Scientist: The target is a sigma-70 family RNA polymerase sigma factor from Planctomycetota, or possibly one domain of it. The site is mostly helical, with both hydrophobic and charged side chains.

The target sequence is: MRETGGYLSSRQKELLELLDKSGADLYALLTRLTLREEVAEELMQELFIKLNNSRGAGNIANLNAYARRAAINLAFDWRRSQKRTVLTMGQAGEPVSTEDSPLRKLIHTEELTETLDAVGRLKKSSREVLVMRYLQQESYDNIAEQLGKTSHQVRALCSRAIRNLRNILGSNEHKSSNKEIHNVANR

The starting design, a 65-residue minibinder, is: MTEKELRAKMNKPFLAQPGLEELKEFFKEAEEEFKDSPELMKLIEKTKKQYLSFYELVDIVHGRI

Predicted complex (target, then binder):
């Protein structure tokens, strides 16, 4: 049934080992960065194609670190493309008016989406550091080791990235959404 | 809640978590229900830190903390 024979390349065996050890974590990372299960599945497939075509790490630990960085880049490439697609396609349908739970999910998702979109506007190194620090809970020392930087550099990148995010998100405070609208139930 | 349902929710961070307080209550309930499984408790704690840290980032960049 899933017989592929004995023709797996050395690279394919490495990728299967990576999937077995880290696949769930990579999928969860992609889900956190896209907020959409179906997109995370697509990016997971793209990730493995990219890894299979690379002459990457010589051991599983280096491959895992490379895979995580590649996943971050794929997710934010997707976010940049999604923004262009949304702008050209126009607006999707209106939110469906239902119970409080759907409305709370929409508000919650909007803040997370804004934050992720803002992270996507950062320089690559700042973006990687923030994701590793805040979405993966890596220590500054571990991040420094993975990126070939000092812990001081990583702390500085993280601090600048937070400041830049605040500037990006602060410019959005012009939205006139602090007025309450009286809702008239007609249904 | 079953172990399968727990694992599914912890791999899909935003599918059914309406807000920070409800997320905290979800993890509190999960910790109580599965406290006799060291493996699941490690998974719950790891996932809780990752979600709470992301919400912390959101609060920091919006000036709430």
């Amino acid at each position: 049934m899933r017989e592929t024979g004995g023709y797996l390349s050395s690279r394919q065996k490495e990728l299967l080992e990576l999937l077995d050890k880290s696949g769930a974590d990579l999928y969860a990372l992609l889900t956190r960065l896209t907020l959409r299960e179906e997109v995370a599945e697509e990016l997971m497939q793209e990730l493995f194609i990219k890894l299979n075509n690379s002459r990457g790490a010589g051991n599983i630990a280096n491959l895992n670190a490379y895979a995580r960085r590649a996943a971050i880049n794929l997710a934010f490439d997707w976010r940049r493309s999604q923004k262009r697609t949304v702008l050209t396609m126009g607006q999707a349908g209106e939110p469906v008016s239902t119970e409080d739970s759907p409305l709370r999910k929409l508000i919650h998702t909007e803040e997370l989406t804004e934050t992720l979109d803002a992270v996507g506007r950062l320089k690559k190194s700042s973006r990687e550091v923030l994701v590793m620090r805040y979405l993966q809970q890596e220590s500054y020392d571990n991040i420094a080791e993975q990126l070939g930087k000092t812990s001081h550099q990583v702390r500085a990148l993280c601090s600048r990235a937070i400041r830049n995010l605040r500037n990006i998100l602060g410019s959005n405070e012009h939205k006139s959404s602090n007025k309450e609208i009286h809702n008239v139930a007609n249904r | 809640m079953t172990e399968k349902e727990l694992r599914a929710k912890m791999n899909k961070p935003f599918l059914a978590q309406p807000g920070l307080e409800e997320l905290k209550e979800f993890f509190k309930e999960a910790e109580e229900e599965f406290k006799d499984s060291p493996e699941l408790m490690k998974l719950i704690e790891k996932t809780k830190k990752q979600y709470l840290s992301f919400y912390e980032l959101v609060d920091i960049v919006h000036g709430r903390i």

Colleague: Every structure and effect on binding here is computed, not measured. Each mutant is compared with the parent sequence, meaning the best design so far.

Scientist: Gln50, in the binder's third helix, hydrogen-bonds to target Arg32. True or false: the Q50Y mutant would outperform the parent sequence.

Colleague: False, they are predicted to tie. Tyrosine rests against target Ala28 and Arg32, while binder Ser53 loses its hydrogen bond to target Gln137. Added packing may offset the lost polar contacts. Gln50 stays.

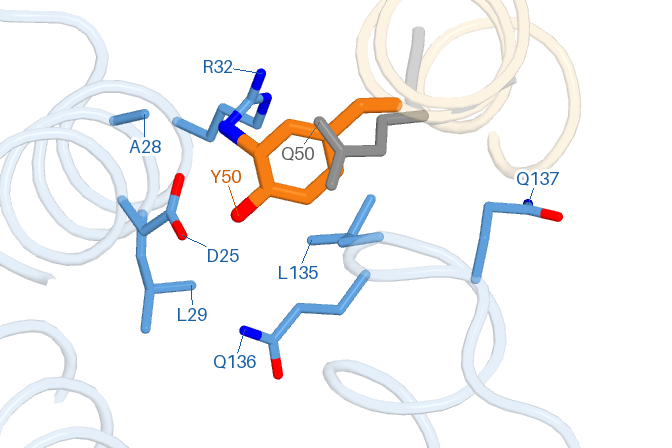
Q50Y near target Ala28, Arg32 and Gln137, with the old side chain gray, the new one orange and target residues blue. Dashes in these pictures mark polar contacts in a single prediction; the discussion ignores those that don't recur across predictions.

Scientist: Ile65, at the binder's tail, only grazes target Arg166. Would I65L be expected to raise or lower binding?

Colleague: Neither, most likely, so Ile65 stays. Leucine grazes the same arginine, as seems reasonable for such a similar side chain.

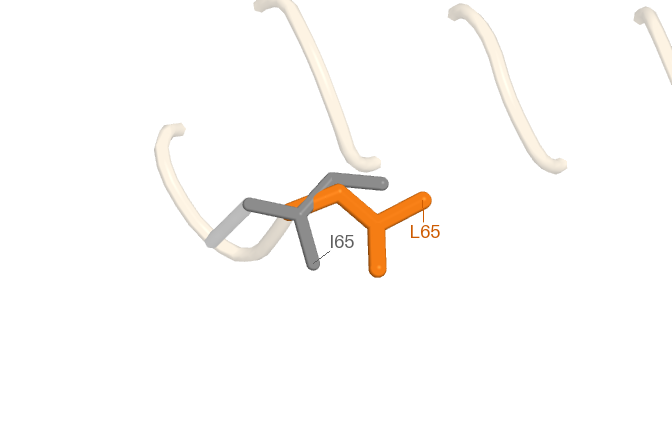
I65L, with no target residue close enough to draw.

Scientist: His62, in the binder's third helix, lightly touches target Glu111, Glu114, Thr115 and Leu169. What does H62S do to the strength of the complex?

Colleague: It weakens it in the prediction, so His62 stays. Serine makes no lasting contact, probably because it is too short to reach that patch.

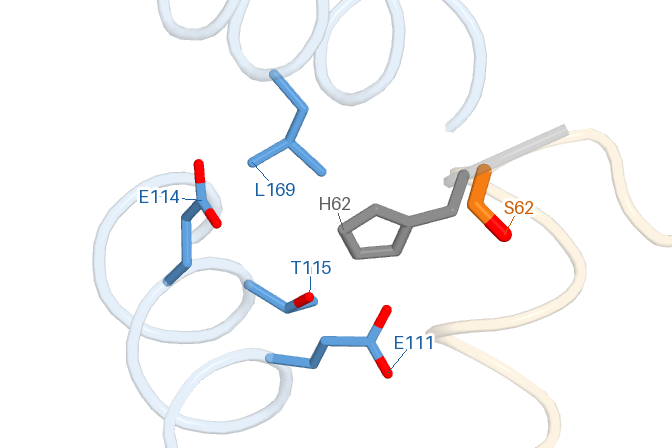
H62S with target Glu111, Glu114, Thr115 and Leu169.

Scientist: Asn11, in the binder's first helix, brushes target Tyr27, Ala28 and Thr31. With N11W, would binding get stronger?

Colleague: No, predicted binding stays about the same. Tryptophan only skims target Ala24 and Ala28. Binder Leu15 replaces Pro13 against target Thr31, and binder His62 settles against target Glu111. The large ring apparently buries too little surface to help. Asn11 stays.

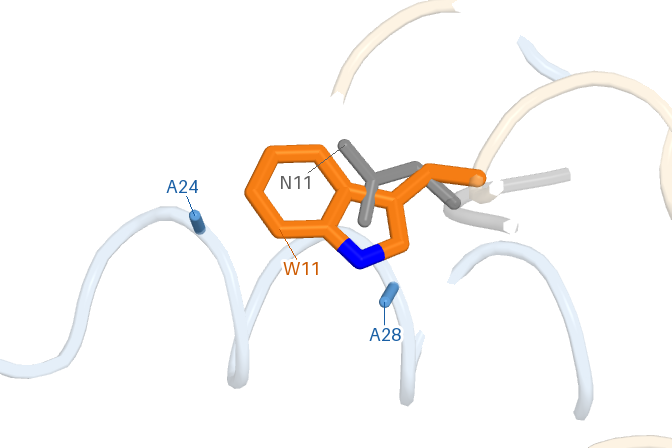
N11W with target Ala24 and Ala28.

Scientist: Binder Ala16, in the first helix, has no consistent contact with the target. True or false: A16R would outperform the parent sequence.

Colleague: False, it is predicted to underperform. Arginine just reaches target Glu37, without a salt bridge. Binder Leu15 also meets that glutamate, and binder Gln50 gains contacts with target Gln137 and the Gln136 backbone. These gains don't explain the decline. Ala16 stays.

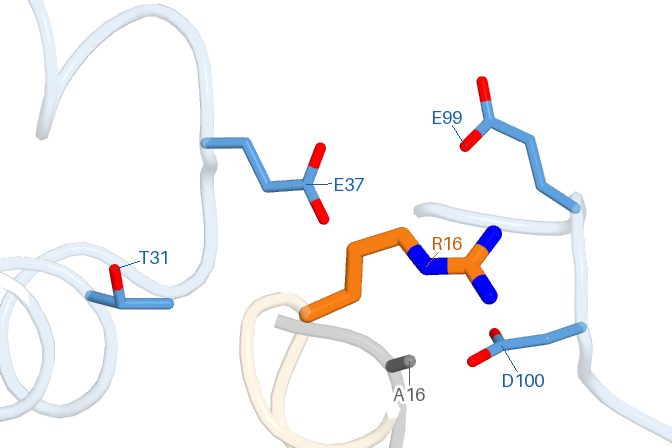
A16R, with the old binder laid onto the new pose, near target Thr31, Glu37, Glu99 and Asp100.

Scientist: Binder Lys4, early in the first helix, also lacks a regular partner on the target. Should K4E raise or lower predicted binding?

Colleague: Neither. Glutamate finds no partner either, which may be why reversing the charge matters so little. Lys4 stays.

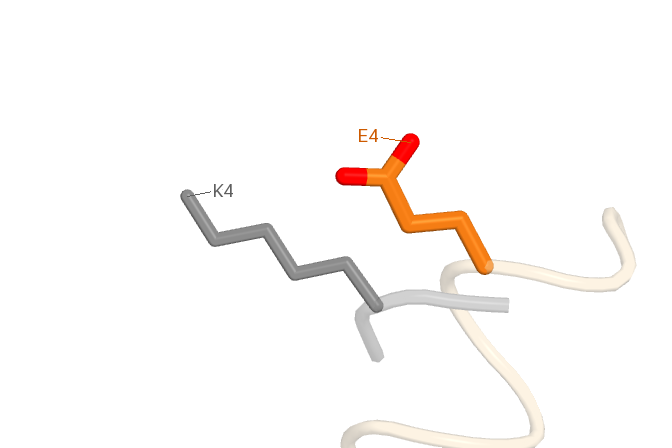
K4E, with no target residue within drawing range.

Scientist: Binder Tyr51 lies in the third helix but doesn't engage the target. What does Y51I do to the complex?

Colleague: It is predicted to strengthen it, and Y51I joins the parent sequence. Isoleucine doesn't engage the target either, but neighboring Gln50 gains a hydrogen bond to the backbone of target Gln136 and packs against Gln137. The effect may be indirect, through how the helix sits.

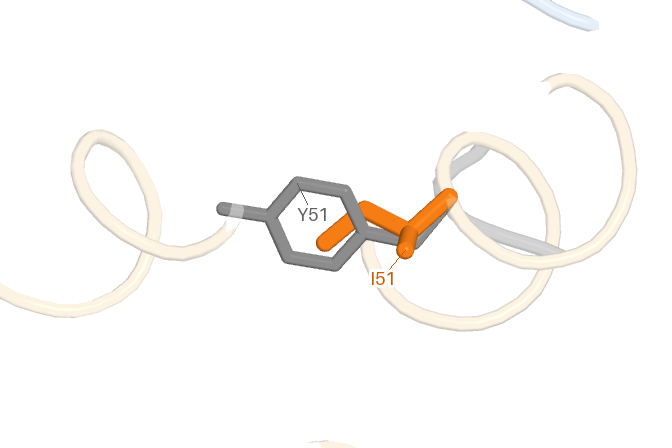
Y51I, with no target residue near enough to show.

Scientist: Binder Ala30, in the second helix, is off the interface. If the binder carried A30L, would it bind more strongly?

Colleague: Yes, according to the prediction, and A30L is carried forward. Leucine is also off the interface, so contacts offer no explanation. A larger hydrophobic side chain might improve packing between the binder's own helices.

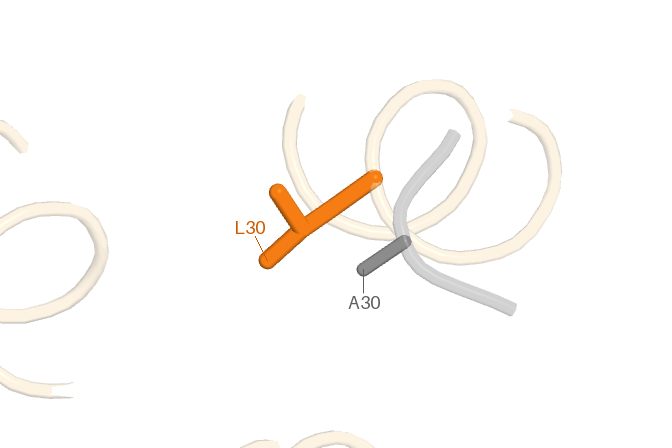
A30L, with no target residue close enough to appear.

Scientist: Binder Lys9, in the first helix, makes no lasting target contact. True or false: K9L would beat the parent sequence.

Colleague: False, it is predicted to do far worse, so Lys9 stays. Leucine makes no lasting contact itself, but its helix changes partners. Binder Arg7 loses target Ala24 and its salt bridge to Asp25, and binder Phe14 loses target Leu35. Instead, binder Met10, Asn11 and Lys12 engage target Arg32, Tyr27 and Glu37, respectively. That suggests a shift into a less favorable position.

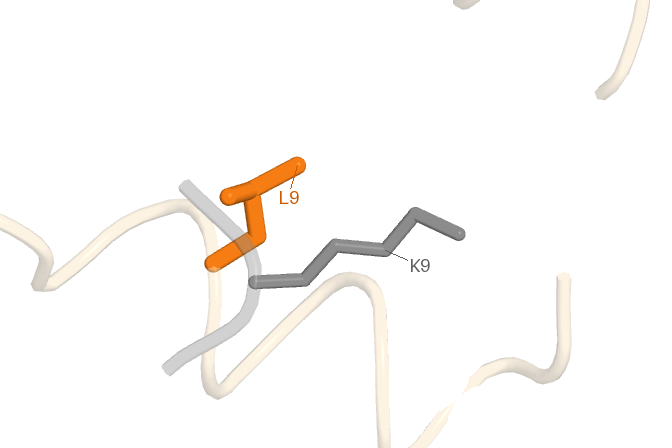
K9L, with no target residue in drawing range.

Scientist: Binder Arg7 itself, then, lies against target Ala24 and pairs with Asp25. Would R7Y be expected to raise or lower binding?

Colleague: Lower it, most likely. Tyrosine covers target Ala24, Asp25 and Ala28 and hydrogen-bonds to Asp25, but a neutral ring cannot form the salt bridge. Charge pairing seems worth more here than extra packing. Arg7 stays.

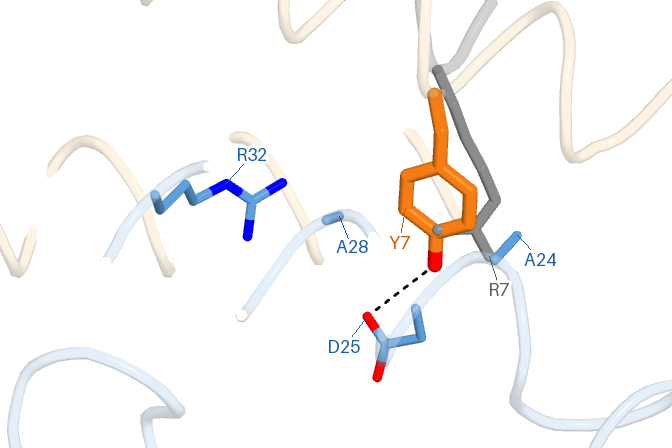
R7Y with target Ala24, Asp25, Ala28 and Arg32.

Scientist: Binder Leu57, in the third helix, rests against target Tyr134. What does L57S do to the strength of the complex?

Colleague: It greatly weakens the modelled complex. Serine still touches Tyr134, but a small polar group probably fills this hydrophobic space poorly. Leu57 stays.

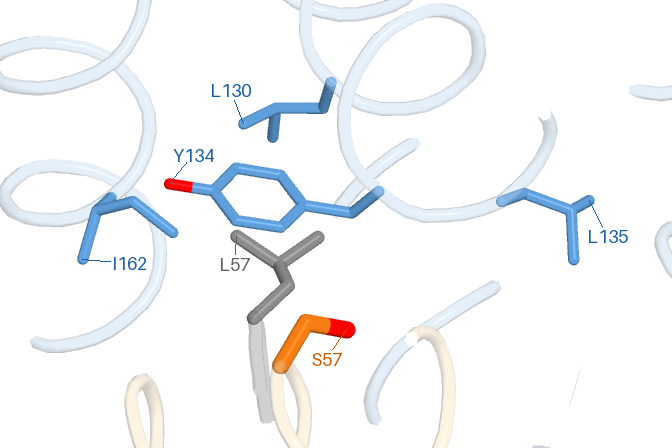
L57S with target Leu130, Tyr134, Leu135 and Ile162.

Scientist: Binder Pro13, in the first helix, touches target Thr31 in the starting design but has no firm contact in the parent sequence. Would P13K make binding stronger?

Colleague: Yes, predicted binding improves, and P13K is kept. Lysine has no firm target contact either. Proline lacks the backbone NH used in helical hydrogen bonds, so replacing it may steady the helix.

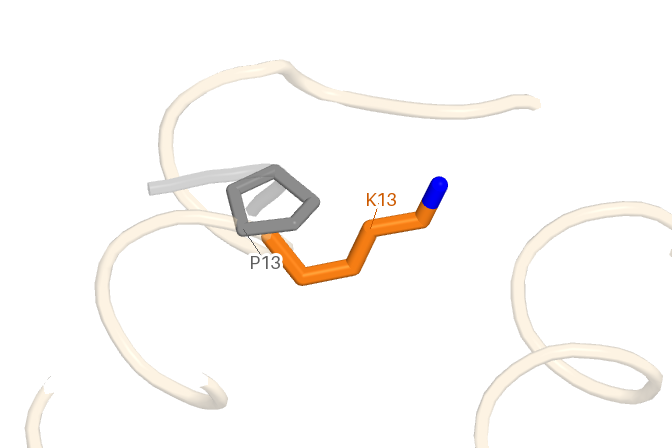
P13K, with no target residue near enough to draw.

Scientist: Binder Ile60, in the third helix, contacts target Tyr134 and Ile162, and its backbone hydrogen-bonds to Arg166. True or false: I60V would outperform the parent sequence.

Colleague: False, the prediction is a tie. Valine keeps that backbone bond but loses the packing, and binder Ile65 loses its backbone bond to target Arg166. The contacts don't explain why this costs so little. Ile60 stays.

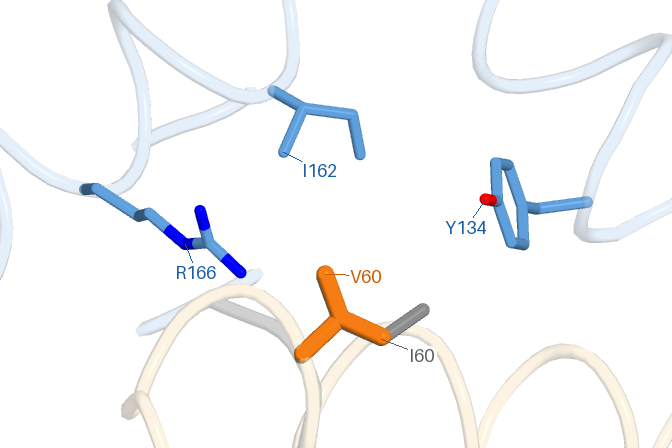
I60V with target Tyr134, Ile162 and Arg166.

Scientist: Binder Gly19 sits in a loop without a consistent target partner. Would you expect G19S to raise or lower binding?

Colleague: Neither; computed binding is about unchanged. Serine gains no partner, and the backbone bond from binder Ile65 to target Arg166 again disappears. The loop seems to tolerate a small side chain, but Gly19 stays.

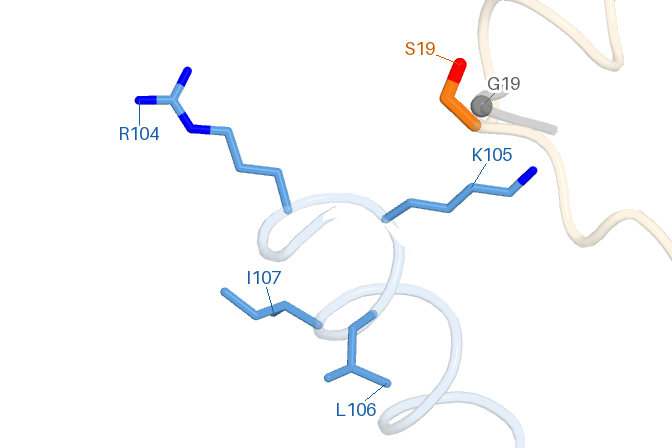
G19S with target Arg104, Lys105, Leu106 and Ile107.

Scientist: Binder Leu20, in the second helix, has no stable target contact. What does L20D do to the complex?

Colleague: Nothing notable in the prediction. Aspartate makes no stable contact either, though binder Phe54 gains a backbone-to-backbone hydrogen bond with target Tyr134. The position may be exposed enough to accept a charge. Leu20 stays.

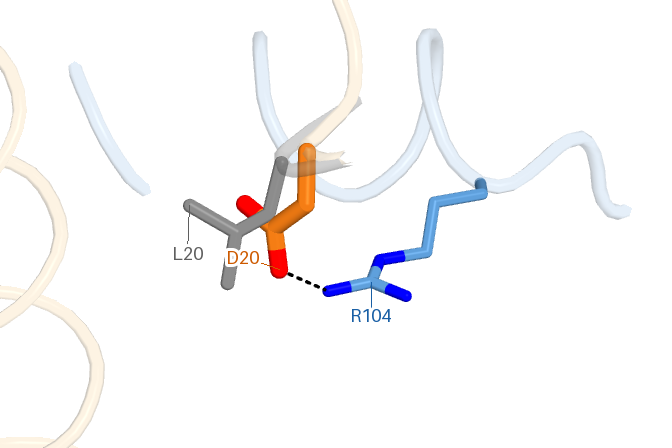
L20D with target Arg104.

Scientist: Back to binder Leu57, which now contacts target Leu130 as well as Tyr134. With L57Y, would binding get stronger?

Colleague: No, it is predicted to weaken. Tyrosine keeps those partners and reaches target Leu165, but binder Gln50, Ile60 and Ile65 lose contacts with target Leu135, Ile162 and Arg166, respectively. Together with the serine mutant, this suggests a space suited to a medium-sized hydrophobic side chain. Leu57 stays.

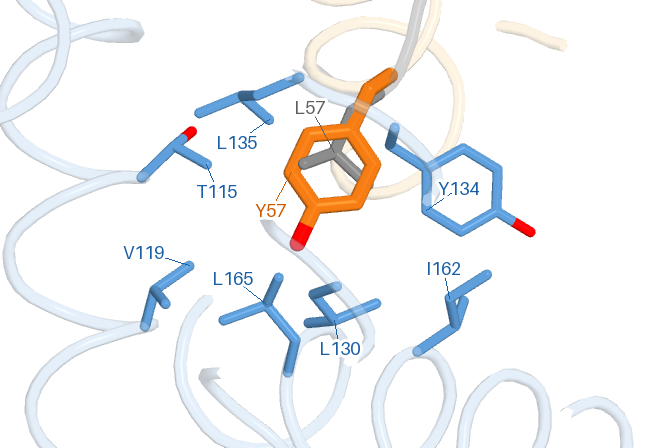
L57Y with target Leu130, Tyr134, Leu135, Ile162 and Leu165.

Scientist: Binder Tyr55, in the third helix, lies against target His108 and Leu112 at the start, but holds no steady contact in the parent sequence. True or false: Y55R would bind better.

Colleague: False, predicted binding is worse. Arginine forms a salt bridge with target Glu111, while binder His62 hydrogen-bonds to target Thr115 and meets Leu169. These added contacts leave the result unexplained, and show that a new salt bridge needn't help. Tyr55 stays.

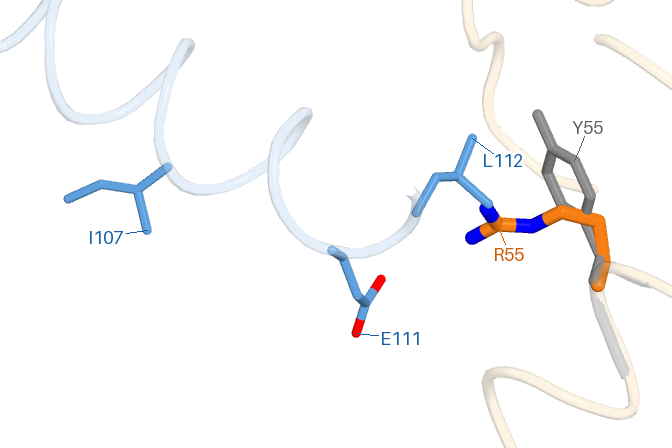
Y55R with target Ile107, Glu111 and Leu112.

Scientist: Binder His62 now sits against target Glu111. Would H62F be expected to raise or lower binding?

Colleague: Neither, most likely. Phenylalanine contacts target Glu111, Glu114 and Leu169, while binder Ile60 loses target Ile162. Given the decline with serine, either ring may supply the reach this position needs. His62 stays.

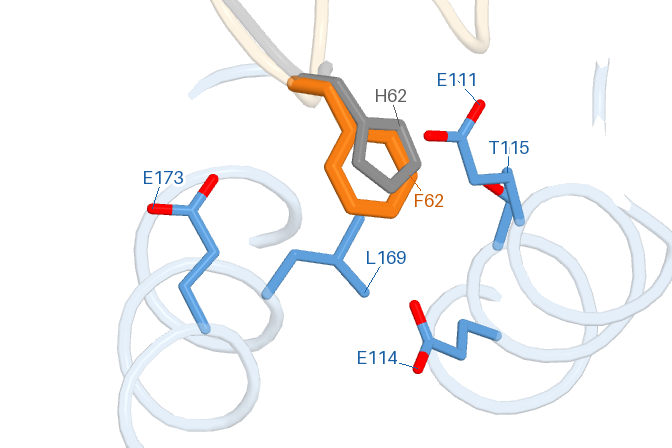
H62F with target Glu111, Glu114, Thr115, Leu169 and Glu173.

Scientist: Which design comes out best overall?

Colleague: The one carrying Y51I, A30L and P13K. It is predicted to bind far better than the starting design, with a confidently modelled interface.

Its sequence is: MTEKELRAKMNKKFLAQPGLEELKEFFKELEEEFKDSPELMKLIEKTKKQILSFYELVDIVHGRI

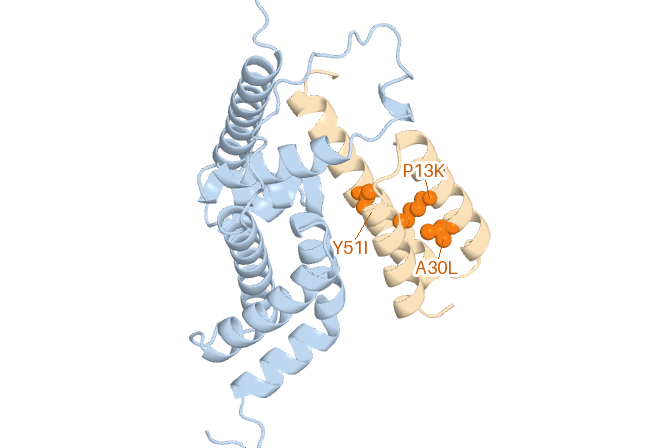
The final complex, with the target pale blue, the binder pale orange and the side chains from P13K, A30L and Y51I as orange spheres.

Scientist: So what does this target want from a binder?

Colleague: The predictions favor a hydrophobic face on the binder's third helix. Phe54 meets target Leu112, Leu116 and Leu135; Leu57 meets target Leu130 and Tyr134; Val58 meets target Glu111 and Thr115; Ile60 meets target Tyr134 and Ile162; and Val61 meets target Leu165 and Leu169. Leucine is the best of those tried at position 57, while 60 tolerates valine and 62 favors a ring over serine.

Polar contacts border that face. Binder Gln50 and Ser53 hydrogen-bond to target Arg32 and the region from Tyr134 to Gln137. Binder Arg7 and Lys46 supply positive charge to target Asp25, as binder Arg64 does to target Glu111. On the binder's first helix, Phe14 and Leu15 cover target Leu35.

The predictions disfavor serine or tyrosine at binder position 57, tyrosine at 7, leucine at 9, and arginine at 16 or 55. They favor keeping the contact residues and supporting them with Lys13, Leu30 and Ile51, which make no steady target contact and may help by shaping the binder itself.